Nanobody substitutions against a Nocardia PqqD family chaperone

The surface this binder covers combines a set of beta strands, their adjoining loops and a neighbouring helical face. It belongs to a lasso peptide biosynthesis PqqD family chaperone from Nocardia, and the binder is a 125-residue nanobody. Every structure and every shift in binding described here comes from computation, not from experiment.

Target sequence: MDTTTPRPGLSFVRTEYGGVVLDLKQGEYWRLNPVGAEVFASLLAGDAADPVAAVLDRFDVDAVTAQRDVAELVSHLRAVGLVPS

Starting nanobody: QVQLQESGGGLVQPGSSLRLSCAASGFTFSDYYMHWVRQAPGKGPEWVSIIDHRDGFTNYATSVKGRFSISRDNPSKTLYLQMNSLRPEDSAVYYCARTKPGFLTRLNGLGLDYRGQGTQVTVSS

Co-folded model of the target and the binder:
Amino acid sequence: MDTTTPRPGLSFVRTEYGGVVLDLKQGEYWRLNPVGAEVFASLLAGDAADPVAAVLDRFDVDAVTAQRDVAELVSHLRAVGLVPS
Amino acid sequence: QVQLQESGGGLVQPGSSLRLSCAASGFTFSDYYMHWVRQAPGKGPEWVSIIDHRDGFTNYATSVKGRFSISRDNPSKTLYLQMNSLRPEDSAVYYCARTKPGFLTRLNGLGLDYRGQGTQVTVSS
Repeated sequence: MDTTTPRPGLSFVRTEYGGVVLDLKQGEYWRLNPVGAEVFASLLAGDAADPVAAVLDRFDVDAVTAQRDVAELVSHLRAVGLVPS
Repeated sequence: QVQLQESGGGLVQPGSSLRLSCAASGFTFSDYYMHWVRQAPGKGPEWVSIIDHRDGFTNYATSVKGRFSISRDNPSKTLYLQMNSLRPEDSAVYYCARTKPGFLTRLNGLGLDYRGQGTQVTVSS
């Protein structure tokens, strides 16, 4: 799979200041900060989603920063198995 | 210099309660997630609980959920673990630990970046 869609079998819960991902298959729990939660929610929406745009709409950051932060988070999600590599 | 100092352990009977404290210094306490981890003699470390630095999100290992309660007081830089209905299998050295928040942070597990010297809890029949 060459998309950035999160792996099936995950639960995502928004919190007041971000979110939590439960990976019941691996027995792991993950905290997302506010930016991370918006990116992850965008990735869950599928291939039509634009996580960089979601960050720019919600946070006071420039486009270069948003692109870098999205890329960093996606890379981390792949490294820990929450997004297929 | 980062320091975490646990206290409040002791020898108690099954069914008892204990409240552990963790005094933090040498870092901005309110910037960190805080954890409790325990280690019984001859066994690997076991993650117990976490508390978030902002919205008070907490989580617990299944073995302690409903019996243990984590809390923090950011002005006093102190973390707490209220342990109720203690069982012999809760006997361990208890450590507090920290992790730096980021975009994505593992909430359970043992890759914590610092822990204290620990406090002994012994529950004997």

Numbering runs sequentially along each chain and follows no antibody scheme. Each variant is compared with the parent, the best design up to that point. All substitutions are in the binder's recognition loops, CDR1, CDR2 and CDR3.

1. What does p.Tyr33Phe in CDR1 do? Result: a predicted gain, and the variant becomes the parent. The starting design has no reliable placement on the target, whereas binder Phe33 now rests against target Arg31. Removing the hydroxyl may favor this packing, but there are no earlier contacts to compare.

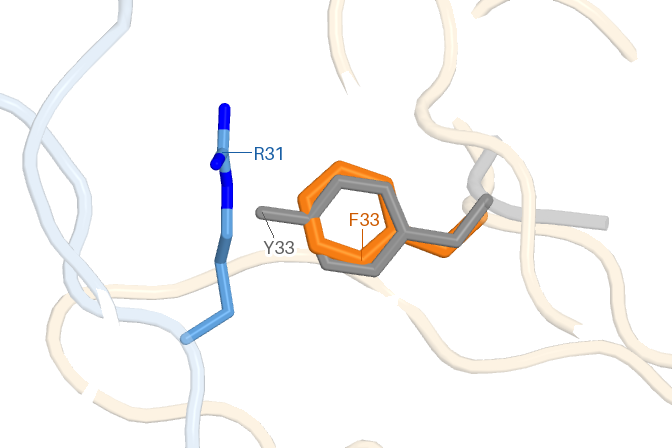
Binder p.Tyr33Phe beside target Arg31, with the old side chain gray, the new one orange and the target blue. These views use one predicted model apiece and draw its polar contacts as dashes; the discussion ignores those that don't recur across predictions.

2. How does p.Arg106Pro in CDR3 fare? Result: it ranks far lower, and the parent stays. Binder Arg106 forms a salt bridge with target Glu28 and lies against Trp30; the variant cannot be placed with confidence. Proline removes the charge and restricts the backbone, and either could contribute.

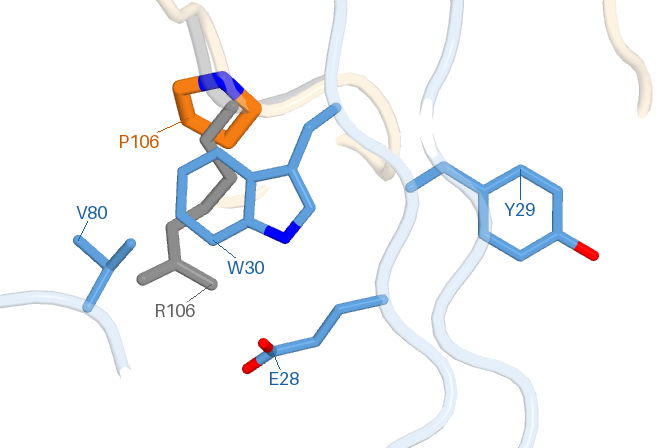
Binder p.Arg106Pro with target Glu28, Tyr29, Trp30 and Val80.

3. What follows from p.Arg106Pro + p.Asn108Gly, both in CDR3? Result: a large predicted loss, so neither is kept. Binder Asn108 hydrogen-bonds to the backbone of target Gly27 and Tyr29. Glycine removes that side chain while proline again removes the salt bridge, and no dependable binding mode emerges.

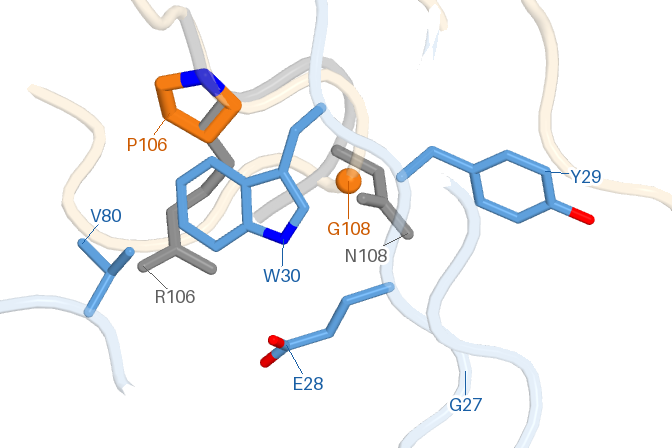
Binder p.Arg106Pro + p.Asn108Gly with target Gly27 through Trp30.

4. Where does p.Phe33Glu + p.Phe57His + p.Leu107Ile, spanning all three loops, rank? Result: lower, leaving the parent in place. Both binder phenylalanines touch target Arg31, while binder Leu107 lies along target Tyr29, Trp30 and Arg31. Packing around that arginine may suffer, but the variant's placement is uncertain and no substitution can be singled out.

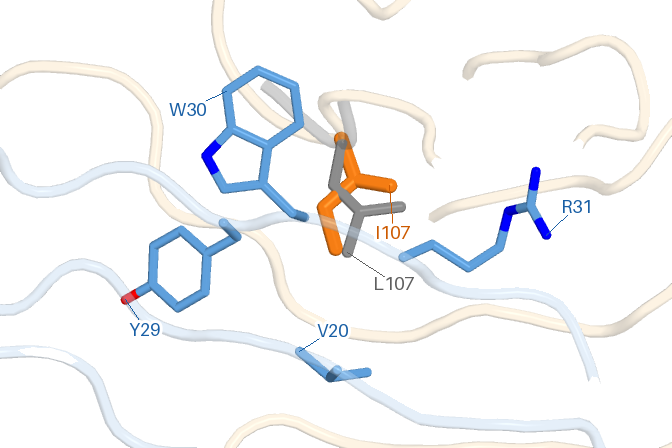
Binder p.Leu107Ile with target Val20, Tyr29, Trp30 and Arg31.

5. What is the effect of p.Phe103Arg in CDR3? Result: the variant is expected to be a weaker binder and is dropped. Binder Phe103 contacts target Val35, Asp69 and Leu73, and shares a backbone hydrogen bond with target Asn33. Arginine leaves the complex unresolved, perhaps because a long, charged side chain suits this partly nonpolar patch poorly.

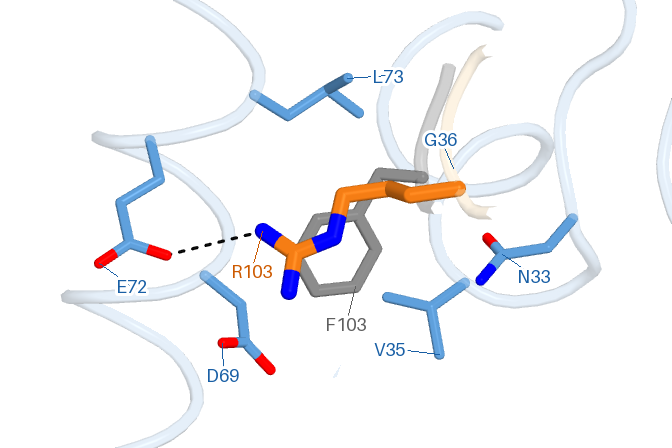
Binder p.Phe103Arg with target Asn33, Val35, Asp69 and Leu73.

6. How does p.Phe57Asp + p.Phe103Asn + p.Asn108Met, in CDR2 and CDR3, compare? Result: it ranks far lower and is set aside. Small polar groups replace the rings that meet target Arg31 and Leu73, and methionine lacks the hydrogen-bonding amide of binder Asn108. With no trustworthy model of the complex, these effects cannot be separated.

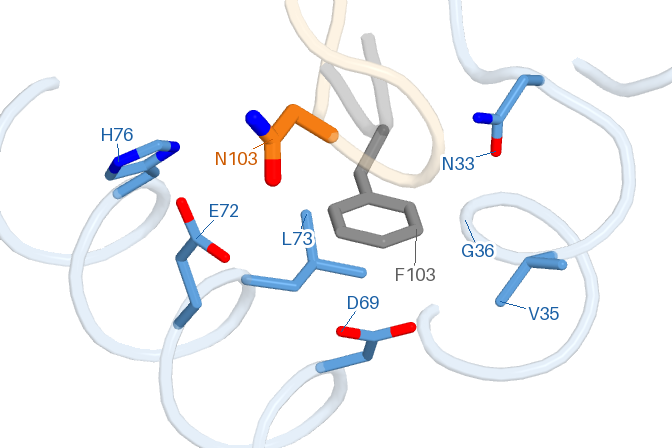
Binder p.Phe103Asn with target Asn33, Val35, Asp69 and Leu73.

7. What happens with p.Phe57Ile + p.Phe103Ala, in CDR2 and CDR3? Result: a predicted gain, and both carry forward. Binder Ile57 touches target Val20 instead of Arg31. Binder Ala103 gives up the ring's packing but keeps the backbone bond to target Asn33. Elsewhere, binder His53 meets target Tyr17 and binder Asp55 gains hydrogen bonds to target Thr15 and Tyr17, while binder Gly102 and Asn108 lose hydrogen bonds. A better-seated CDR2 may outweigh those losses, though neither substitution is tested alone.

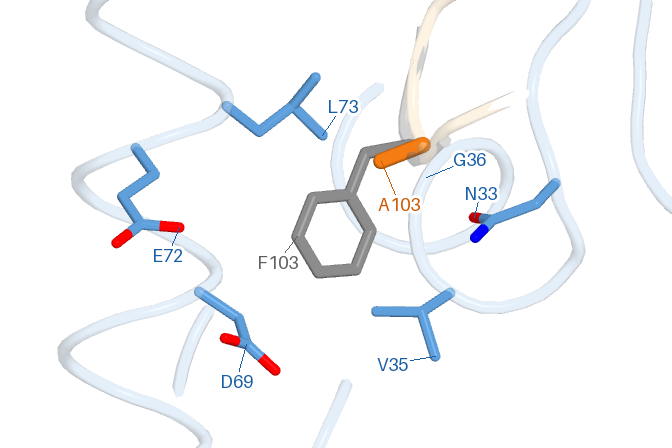
Binder p.Phe103Ala with target Asn33, Val35, Asp69 and Leu73.

8. What does p.Leu107Met in CDR3 change? Result: the variant ranks higher and becomes the parent. Like leucine, binder Met107 bonds backbone to backbone with target Tyr29 and packs along Tyr29, Trp30 and Arg31. Binder Asn59 also gains contact with target Tyr29. Flexible methionine may fit the strand more closely, but the nearly unchanged contacts do not settle the reason.

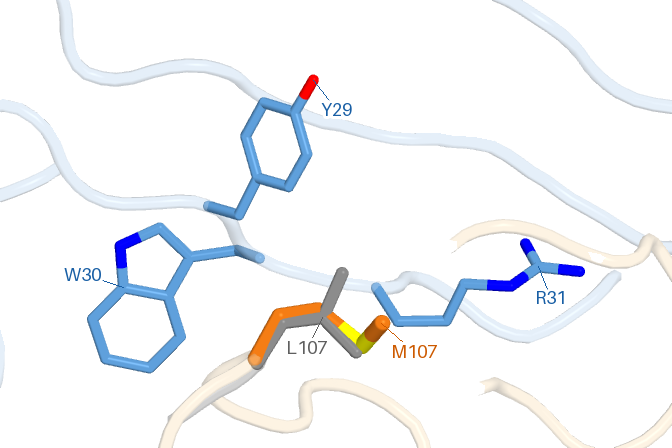
Binder p.Leu107Met with target Tyr29, Trp30 and Arg31.

9. How does p.Arg54Val + p.Asp55Glu + p.Gly111Asp, in CDR2 and CDR3, fare? Result: it is expected to be a stronger binder, and all three are kept. Binder Val54 still touches target Tyr17. Binder Glu55 retains the hydrogen bond to target Thr15 and the salt bridge with Arg31, and bonds to the Tyr17 backbone. Its extra length may ease the repulsion aspartate faced near target Glu16, although the credit cannot be assigned. Binder position 111 makes no lasting contact before or after.

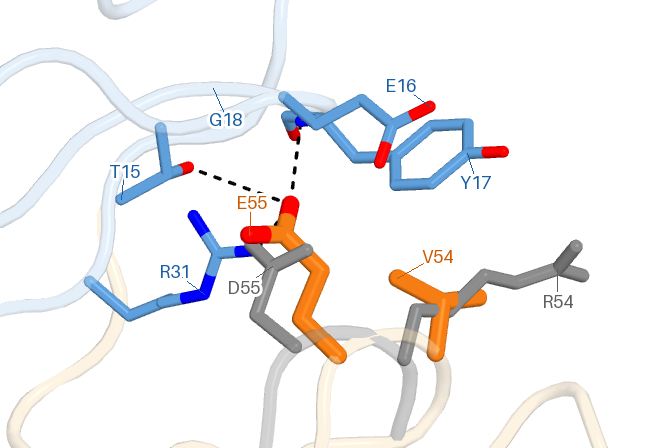
Binder p.Arg54Val + p.Asp55Glu with target Thr15, Glu16, Tyr17 and Arg31.

10. What comes of p.Glu55Leu + p.Leu104Gln, in CDR2 and CDR3? Result: a large predicted loss, so the parent stands. Binder Leu104 sits among target Trp30, Leu32, His76, Leu77 and Leu82, a largely hydrophobic pocket between strand and helix. Polar glutamine probably suits it poorly, and leucine cannot reproduce the polar bonds of binder Glu55. Either might explain why the variant finds no clear position.

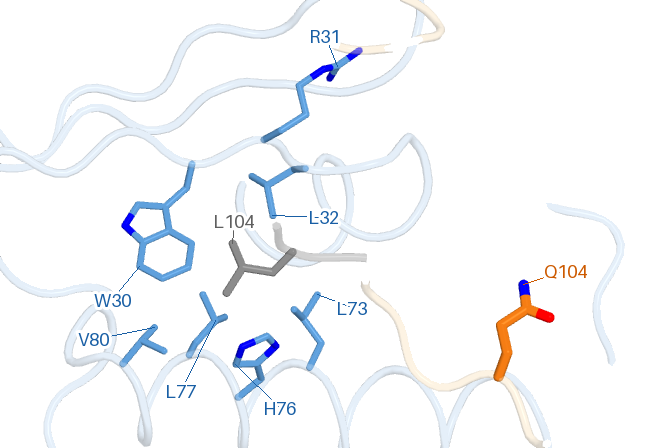
Binder p.Leu104Gln, overlaid on the parent's pose, with target Trp30, Leu32, His76 and Leu77.

11. Where does p.Thr105Tyr in CDR3 rank? Result: far lower, and it is discarded. Binder Thr105 pairs its backbone with that of target Arg31, while the variant's placement is unreliable. Tyrosine could make the same bond in principle, so the contact alone is no explanation; its bulk may disturb the pairing.

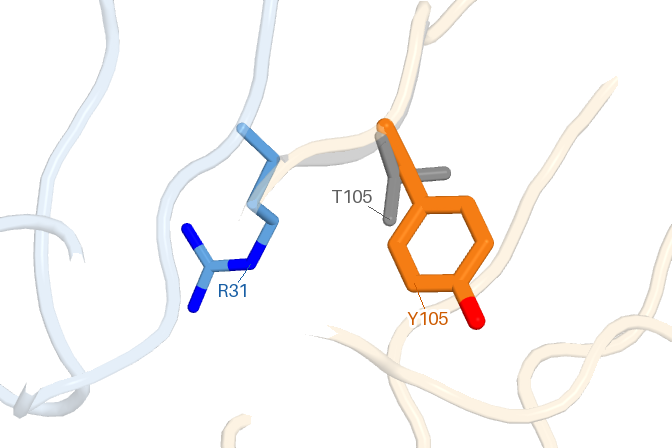
Binder p.Thr105Tyr beside target Arg31.

12. What does p.Phe33Asp in CDR1 do? Result: the variant is expected to be a much weaker binder, and phenylalanine stays. Binder Asp33 trades packing against target Arg31 for a salt bridge with it. Despite some new packing elsewhere, binder Glu55 loses its hydrogen bonds to target Thr15 and Tyr17. Another acid near target Arg31 may therefore unsettle the existing network.

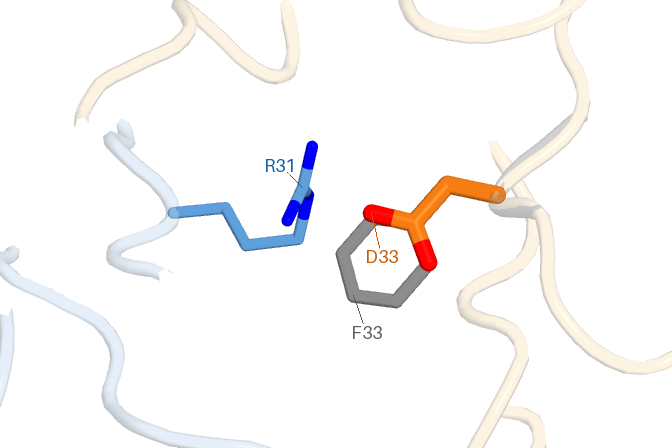
Binder p.Phe33Asp beside target Arg31, with the parent overlaid on the variant's pose.

13. How does p.Asn59Phe in CDR2 compare? Result: it ranks higher and takes over as parent. Binder Asn59 touches only target Tyr29, whereas phenylalanine also reaches Val20 and Leu22, plausibly covering this nonpolar strand surface better. Binder Asn108 regains its bond to the target Tyr29 backbone, though binder Ile57 and Ala103 lose some packing.

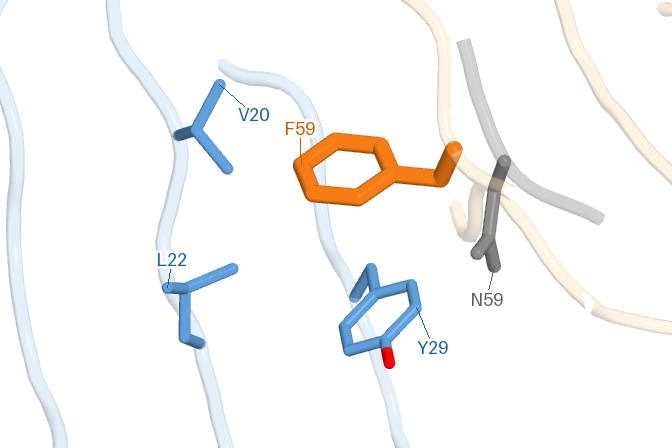
Binder p.Asn59Phe with target Val20, Leu22 and Tyr29.

14. What follows from p.Phe59Asn + p.Arg106Pro + p.Asp111Asn, in CDR2 and CDR3? Result: a predicted loss, and none is kept. Binder Asn59 gives up target Val20 and Leu22. Binder Pro106 still touches target Trp30 but has no salt bridge to Glu28, and binder Asn108 loses its bonds to the target backbone. Binder position 111 remains without steady contact. Proline can thus be accommodated in this background, but the combined losses probably count against the variant.

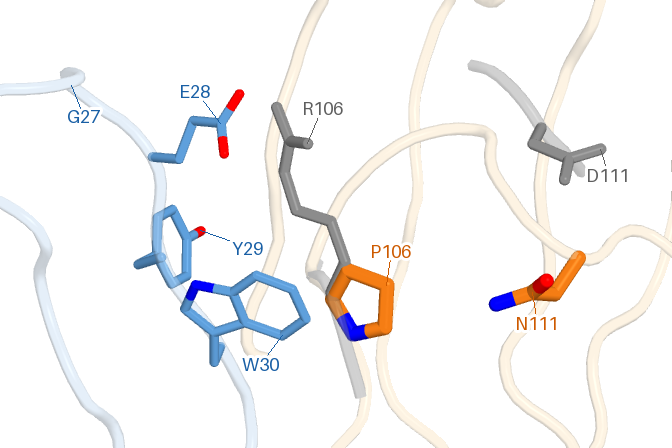
Binder p.Arg106Pro + p.Asp111Asn with target Gly27 through Trp30.

15. What is the effect of p.Leu104Lys + p.Thr105Tyr in CDR3? Result: the variant ranks far lower, and the parent remains. No convincing complex is predicted. Lysine would bring a charge into the hydrophobic pocket that binder Leu104 fills, but p.Thr105Tyr alone already gives a large predicted loss, so lysine's share is unknown.

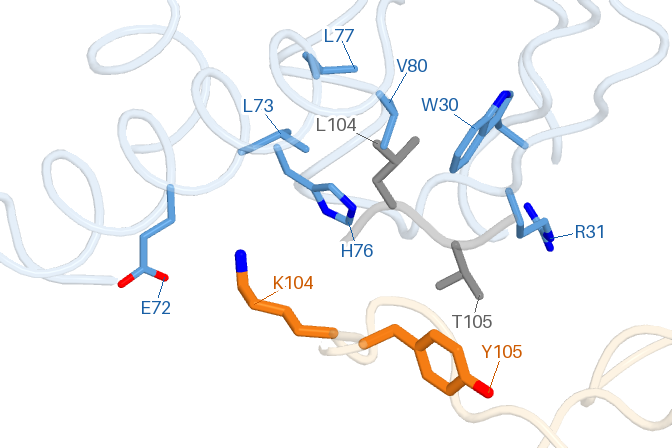
Binder p.Leu104Lys + p.Thr105Tyr, overlaid on the parent's pose, with target Trp30, Arg31, His76 and Leu77.

16. What happens with p.Leu104Thr + p.Asn108Leu in CDR3? Result: a large predicted loss, and neither carries forward. Threonine is shorter and more polar than binder Leu104 and may underfill the pocket, while leucine lacks the amide of binder Asn108, which bonds to target Gly27 and Tyr29. The variant's position is uncertain, and either substitution could be responsible.

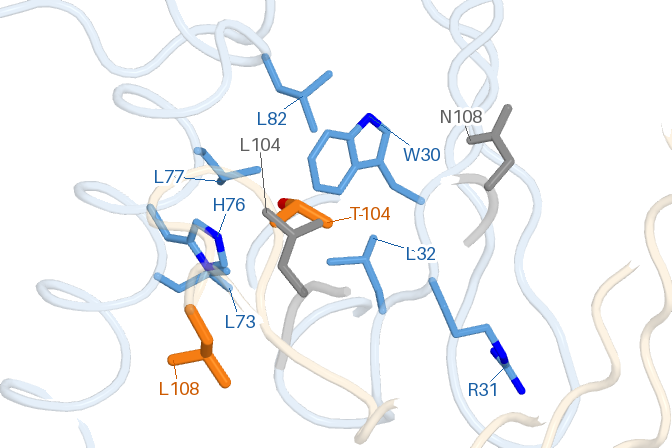
Binder p.Leu104Thr + p.Asn108Leu, overlaid on the parent's pose, with target Trp30, Leu32, Leu77 and Leu82.

The best design overall is variant 13, carrying p.Tyr33Phe + p.Arg54Val + p.Asp55Glu + p.Phe57Ile + p.Asn59Phe + p.Phe103Ala + p.Leu107Met + p.Gly111Asp. It ranks far higher than the start, and its interface is predicted with confidence.

Final nanobody: QVQLQESGGGLVQPGSSLRLSCAASGFTFSDYFMHWVRQAPGKGPEWVSIIDHVEGITFYATSVKGRFSISRDNPSKTLYLQMNSLRPEDSAVYYCARTKPGALTRMNGLDLDYRGQGTQVTVSS

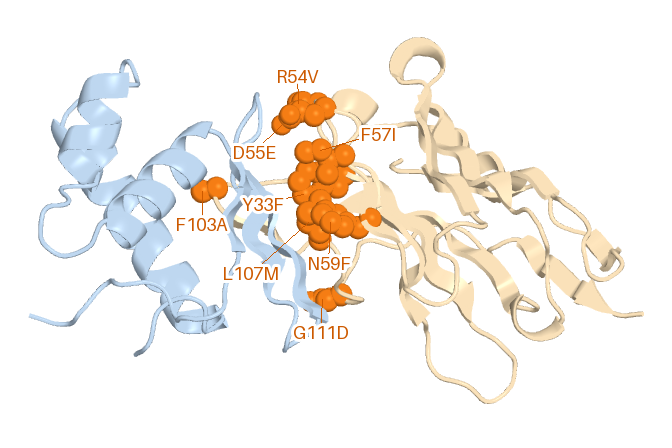
The whole final complex, with the target pale blue, the binder pale orange and side chains that differ from the start as orange spheres.

The predictions favor a CDR3 that runs along the target's strand, with binder positions 103, 105 and 107 bonding backbone to backbone with target Asn33, Arg31 and Tyr29. Alanine suffices at 103, threonine suits 105, and methionine is preferred to leucine at 107. Around them, binder Leu104 fills the hydrophobic pocket, positively charged Arg106 pairs with target Glu28, and binder Asn108 offers an amide to the target backbone.

In the other loops, the predictions favor phenylalanine at binder 33 against target Arg31, and at binder 59 over target Val20, Leu22 and Tyr29. The binder's acidic Asp52 and Glu55 pair with target Arg31, while its nonpolar Val54 and Ile57 rest on target Tyr17 and Thr15.

In the binder, they disfavor aspartate at 33, arginine at 103, tyrosine at 105 and proline at 106. Polar or charged residues at 104, and the loss of hydrogen-bonding side chains at 55 or 108, also appear best avoided, although that evidence comes only from combined substitutions.